# Minibinder design against an archaeal gamma carbonic anhydrase family protein

The target was a gamma carbonic anhydrase family protein from Archaea.

Target sequence: MQNMKPKIDPSCYIAPSAVIIGDVTLEKECSVFPNAVIRGDENTIEIGECSNIQDCCVIHTDKEHTVTIGKYVTLGHGAIVHGATIEDDCIIGMHATVLNGAKIGRGSIIGANALVTENMEVPENSLVLGIPGKVVKTNEKFREMARKNAEEYLDIARRYKKGIIQH

Starting binder sequence: SERIEEMREVIEKFEGNQEPDLELLLEILRVARKFLPPSSVAVQLLAMAVEDGDDSPEIVLTLARQLVQELAAKLAEEEAEEEAAQ

Predicted structure:
């Protein structure tokens, strides 16, 4: 018998077309938007409070790597996170990819379509651009930008959960 | 439809431009603020780069491209809605 059933806080918004499988924990007020896939069937996936997983995102692992996503993190549309750690107050830009063993420091922004390569360590408050991704600047304002973006998606998710916005 | 033309015009001015000048960057920001949420990260990043003036031309160009890509997606969305309404 498998004990790998998702543990989803009742306050989370989960779109009807989202797919959440296996050893996945979603803390308070997370949101998972349409067609996102979170598949914790090879290792654990933990997602902290008030984080939003936007449309068509993919989160997966392998046997050697977990996924840990902190609080107030945004995964933009179509982003892929595979076996990586993303600390609090980060934005993973739309269509960006974060590979096994990468660690994205608090308050960082991964630009749209960027590739964070295996085991890359991104310092806090960094902007990463390109393929392969490079830290191109640091700025303490990035953390506030990320926090505000997550708070806006939190408001949107609450409206979906209350039925104000309907599927 | 005049608003949609603003997006189309700024996108066309930007295409292929390897060295957008300050006037074009400001025009991109002005148009983006009309159509994209004020919280748009792409808008904020380009705005910061223009205001601070300390980023390399390659970084500025990359940020402008990302914002223009969001504008192009928004334009396509608006055009599809107009076609559906006809």
């Amino acid at each position: 018998m498998q004990n790998m059933k998702p543990k989803i806080d009742p306050s989370c918004y989960i779109a009807p077309s989202a797919v959440i499988i296996g050893d996945v924990t979603l803390e308070k007020e997370c949101s998972v938007f349409p067609n996102a896939v979170i598949r914790g069937d090879e290792n654990t996936i933990e997602i902290g409070e008030c984080s939003n997983i936007q449309d068509c995102c993919v989160i997966h692992t392998d046997k050697e790597h977990t996924v840990t996503i902190g609080k107030y993190v945004t995964l933009g549309h179509g982003a892929i996170v595979h076996g990586a750690t993303i600390e609090d107050d980060c934005i993973i830009g739309m269509h960006a990819t974060v590979l096994n063993g990468a660690k994205i420091g608090r308050g960082s922004i991964i630009g749209a379509n960027a590739l964070v390569t295996e085991n890359m360590e991104v310092p806090e408050n960094s902007l990463v651009l390109g393929i392969p991704g490079k830290v191109v600047k640091t700025n303490e304002k990035f953390r506030e930008m990320a926090r505000k973006n997550a708070e806006e998606y939190l408001d949107i998710a609450r409206r979906y959960k209350k039925g104000i916005i309907q599927h | 439809s005049e608003r949609i033309e603003e997006m189309r015009e700024v996108i066309e001015k930007f295409e292929g431009n390897q060295e957008p000048d300050l006037e074009l960057l400001l025009e991109i920001l002005r148009v983006a603020r009309k159509f994209l949420p004020p919280s748009s990260v792409a808008v904020q990043l380009l705005a910061m780069a223009v205001e601070d003036g300390d980023d390399s031309p390659e970084i500025v160009l990359t940020l402008a491209r990302q914002l223009v890509q969001e504008l192009a997606a928004k334009l396509a969305e608006e055009e599809a809605e107009e076609e559906a309404a006809q």

All structures and binding outcomes here were predicted by computation, and none was confirmed by experiment.

## The central helices

With M48->F + D52->T + D55->E, predicted binding dropped far below that of the starting design. Binder M48, in helix 3, had packed against target N139 and F142. The phenylalanine lay against K137 and N139 instead, and nearby binder L45 lost its contact with target M145. E55 preserved the salt bridge to target K137, while T52 gave up a marginal contact with N139. The rigid ring may have disturbed the nonpolar packing of helix 3, but the three mutations were not separated. The starting design remained the current lead.

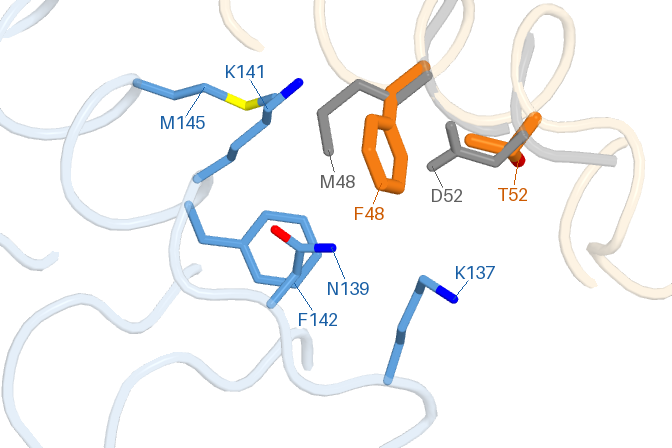
M48->F and D52->T near target K137, N139, F142 and M145, with old side chains in gray, new ones in orange and target residues in blue. Throughout, dashed lines are the polar contacts of just the one model drawn; the text goes by what most predictions agree on, which may be fewer bonds.

The Q66->N candidate was predicted to bind the target better than the current lead. In helix 4, the glutamine had packed on target A112 and hydrogen-bonded to its backbone. Asparagine, one methylene shorter, kept only the packing. Elsewhere, binder Q69 gained a hydrogen bond to target N113, and binder V41 came against target N149. The shorter amide may have let the binder settle more favorably against this loop. This candidate became the current lead.

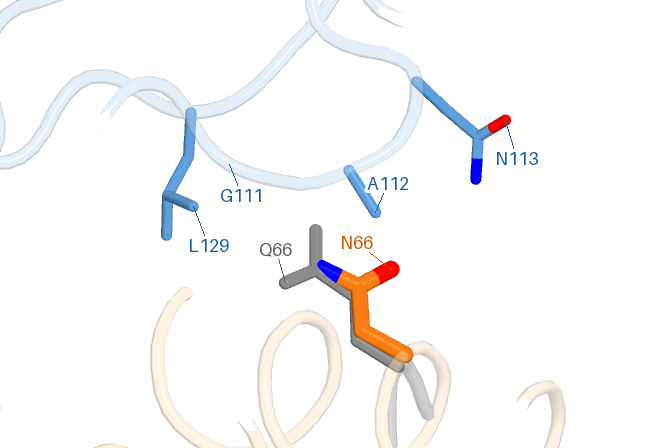
Q66->N beside target G111, A112, N113 and L129.

Once M48->T + T62->I + N66->L were in the sequence, expected affinity was much lower. Position 48 touched the target only lightly both before and after, and I62 packed on target L129 as the threonine had. L66, however, only grazed A112 and L129. The binder also lost the Q69 hydrogen bond to target N113, the L45 contact with target M145 and the L63 contact with target L129. A more hydrophobic helix 4 thus came with a looser modelled fit, though no single mutation could be blamed. The set was dropped.

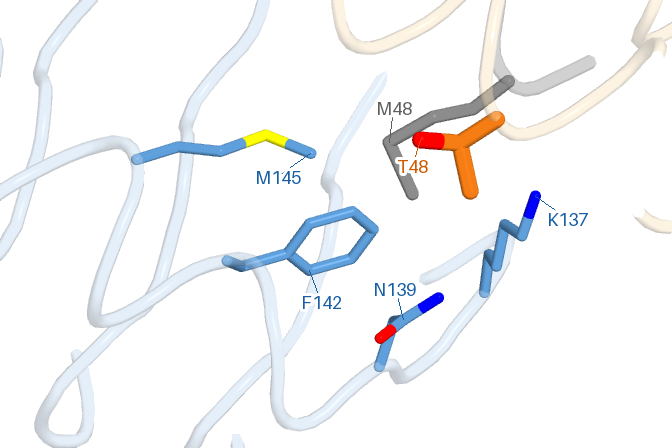
M48->T with target K137, N139, F142 and M145.

## Helix 4 and its surroundings

Predicted binding, given L29->I + I59->V + L67->A, stayed about level. Binder positions 29 and 67 had no stable contact with the target in either form. V59 packed on target V136 just as isoleucine had, suggesting that a smaller branched side chain was enough for this nonpolar spot. The current lead was kept.

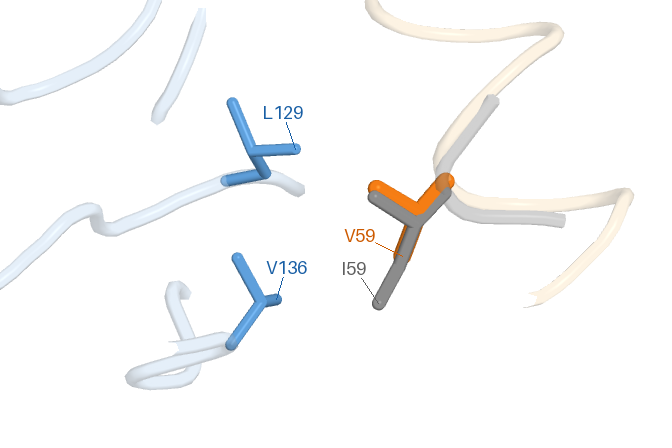
I59->V next to target L129 and V136.

For the M48->I + L63->V + Q69->W candidate, the prediction was far worse binding. I48 packed on target K141 and F142, where methionine had made only light contact, and binder D52 gained a salt bridge to target K137. Against that, the shorter V63 scarcely reached target L129, and W69 gave up the hydrogen bond to target N113 without finding a steady contact of its own. The losses along helix 4 plausibly outweighed the gains, and the candidate was set aside.

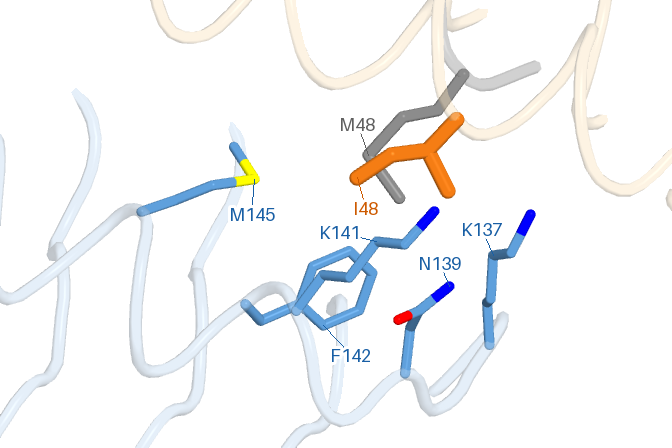
M48->I among target K137, N139, K141, F142 and M145.

With P38->G + I59->V + A73->M in place, expected affinity was higher. Binder loop position 38 made no lasting contact as either residue, and V59 again held the packing on target V136. Alanine 73 had not engaged the target, but the longer, flexible methionine reached target M94. That added nonpolar contact was a plausible source of the gain, although it was never tested alone and glycine could also have changed the loop's flexibility. All three mutations were carried into the new current lead.

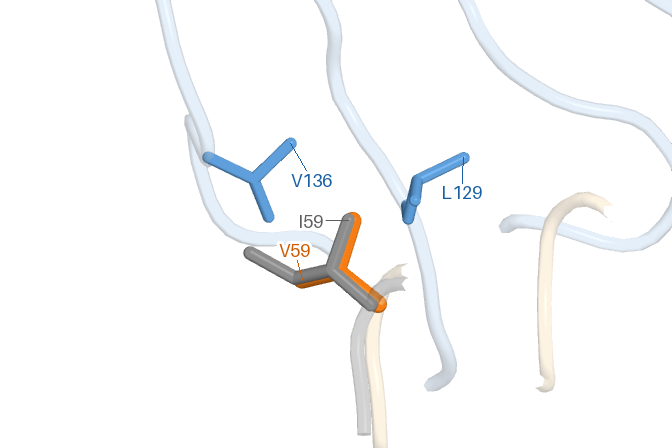
I59->V shown with target L129 and V136.

## The helical bundle and the nonpolar patch

Modelled binding with E12->A + A32->S + V43->T was about unchanged. These binder positions, in helices 1, 2 and 3, had no steady target contacts before or after. Binder M48 lost its packing on target N139, apparently at little cost. The mutations were not kept.

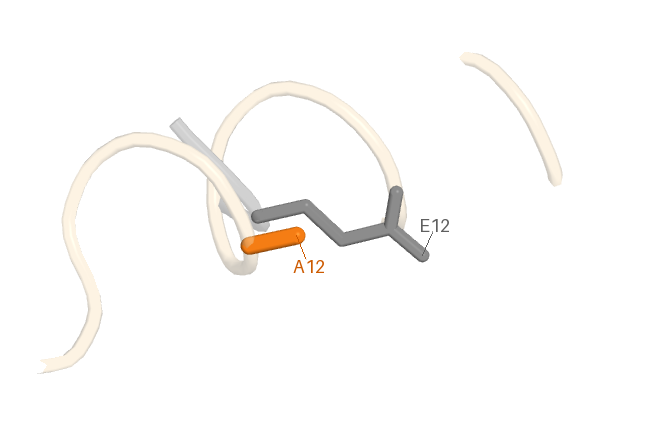
E12->A, with no target residue close enough to be drawn.

The Q44->Y + A49->Q + V59->W candidate was predicted to bind worse. Y44 added target F142 to the glutamine's contact with M145, and W59 covered target L129 as well as V136. Q49, like alanine, only brushed target K137. Binder S39 gained a backbone hydrogen bond with target N149, and binder M48 packed on K137. Yet binder V41 came away from target I109 and N149, and binder L45 from F142. The larger side chains may have won their contacts by shifting helix 3 out of its seat. The current lead stood.

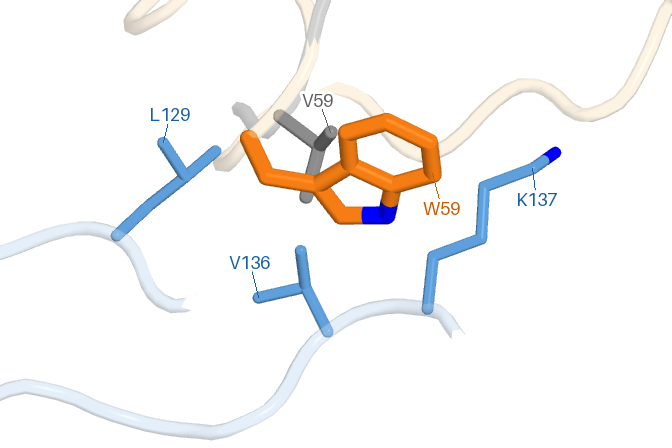
V59->W beside target L129, V136 and K137.

Once L63->F was introduced, computed affinity was much lower. The leucine had packed on target L129, whereas the phenylalanine lay against L127, a target residue that binder L45 also used. L45 lost target I109 and binder Q69 lost its hydrogen bond to N113; a new salt bridge from binder D54 to target K137 did not compensate. This single mutation suggested that the ring crowded the patch. Since valine had hardly reached L129, leucine appeared to have the size and shape that fitted, and it was retained.

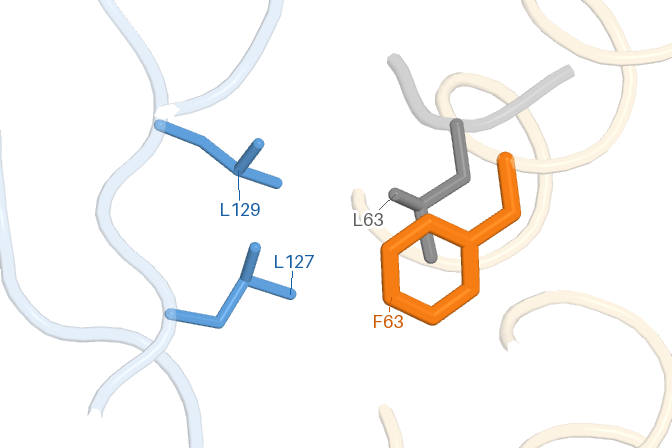
L63->F with target L127 and L129.

Predicted binding, given Q44->P + L45->F + E70->I, fell sharply. No reliable bound arrangement emerged, so the new contacts could not be described. In the current lead, binder Q44 packed on target M145, L45 sat among target I109, L127, F142 and M145, and E70 just grazed target M94. Proline lacks the backbone NH needed for helical hydrogen bonding, and phenylalanine may have been too bulky at 45, but neither explanation was tested separately. The candidate was discarded.

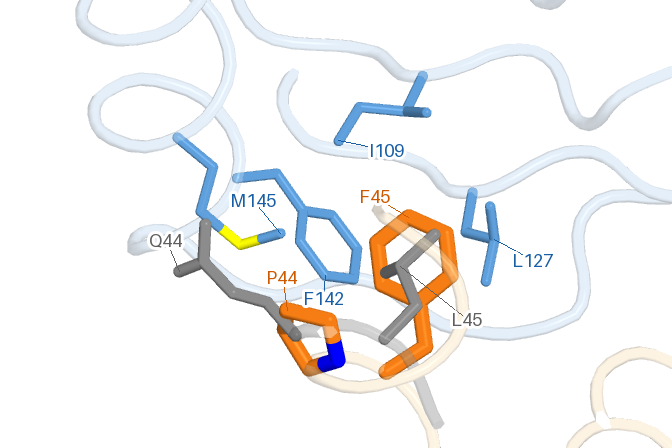
L45->F and Q44->P with target I109, L127, F142 and M145.

## Helix 1 and the edges of the interface

The I4->V candidate was expected to bind about as well as the current lead. Neither side chain at this helix 1 position made steady contact with the target, which probably explained why removing a methyl group mattered so little. It was not adopted.

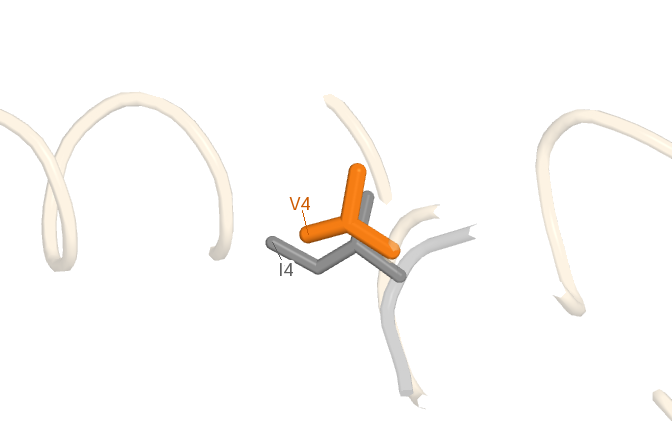
I4->V, with no target residue near enough to show.

With M48->H in the sequence, predicted affinity was lower. The methionine had packed on target N139 and F142, while histidine only skimmed target M145. A flexible, nonpolar chain seemed to suit this site better than a polar ring. The other replacements at 48 had also fared poorly, but each had come with further mutations. M48 stayed.

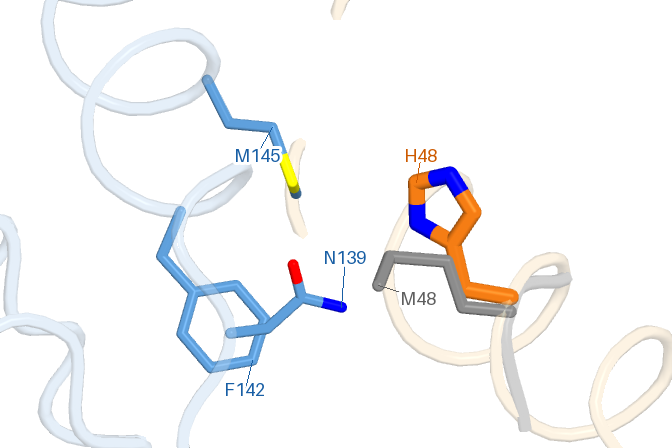
M48->H near target N139, F142 and M145.

Computed binding, given L75->A, held roughly steady. Although this position lay in helix 4 close to binder M73, neither leucine nor alanine engaged the target consistently, so no packing on the target was lost. The current lead was unchanged.

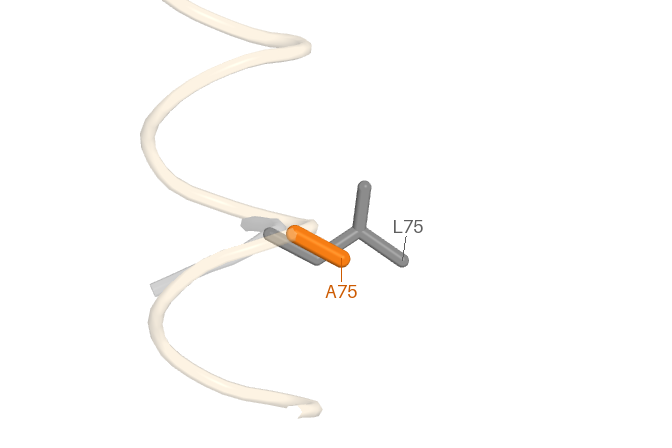
L75->A, with no target residue within drawing range.

## Around target K137

For the D54->K candidate, the prediction was much the same binding as before. Neither residue at this binder loop position held a target contact, and the charge reversal seemed to be tolerated despite the nearby salt bridge between binder D55 and target K137. It was not carried forward.

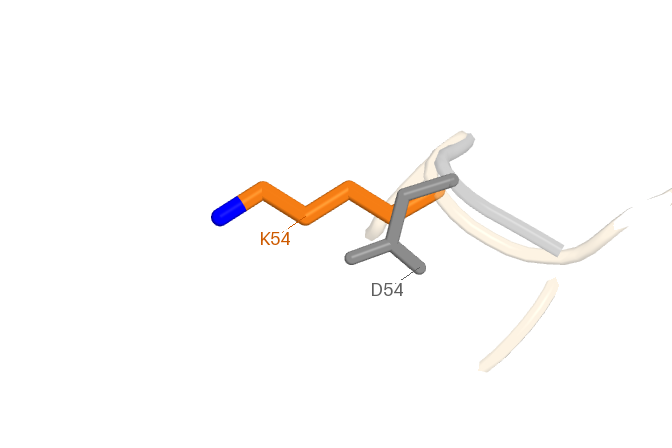
D54->K, with no target residue close enough to appear.

Once A49->D was made, expected affinity was lower. The alanine in helix 3 had lightly touched target K137, and the aspartate formed a salt bridge with it, so the contacts did not explain the decline. The cost of desolvating a charge, or aspartate's weak helix propensity, may have contributed. A49 was retained.

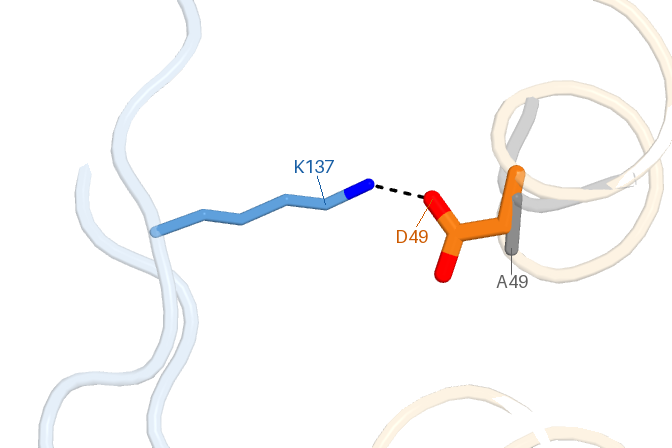
A49->D beside target K137.

## The interface as a whole

The best design overall carried P38->G + I59->V + Q66->N + A73->M. It had a confidently modelled interface and was predicted to bind far better than the starting design.

Final binder sequence: SERIEEMREVIEKFEGNQEPDLELLLEILRVARKFLPGSSVAVQLLAMAVEDGDDSPEVVLTLARNLVQELAMKLAEEEAEEEAAQ

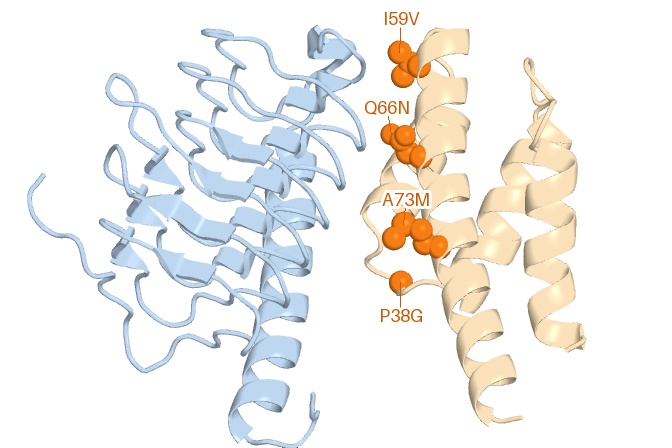
The final complex, with the target in pale blue, the binder in pale orange and the side chains that differ from the start as orange spheres.

The predictions favored medium-sized, nonaromatic hydrophobic side chains at the center of the interface. In helix 3, binder V41 covered target I91, I109 and N149, L45 sat among I109, L127, F142 and M145, and the flexible M48 met N139 and F142, with Q44 alongside on M145. In helix 4, valine or isoleucine at 59 suited target V136, T62 and L63 covered L129, and the long M73 reached M94.

Around that center, the predictions favored a few well-placed polar groups: the short amide of binder N66 against target A112, hydrogen bonds from Q69 to target N113 and from S39 to target E152, and an acid at 55 paired with target K137. Positions without target contacts generally tolerated the substitutions tried.

The clearest things to avoid were phenylalanine at 63, histidine at 48 and aspartate at 49, each of which lowered predicted binding on its own. Aromatics at 44, 45, 48, 59 or 69 and proline in helix 3 were suspect, though seen only in combinations. Extra salt bridges to target K137 never came with a predicted gain, and the better designs were those that kept helices 3 and 4 seated on the nonpolar patch.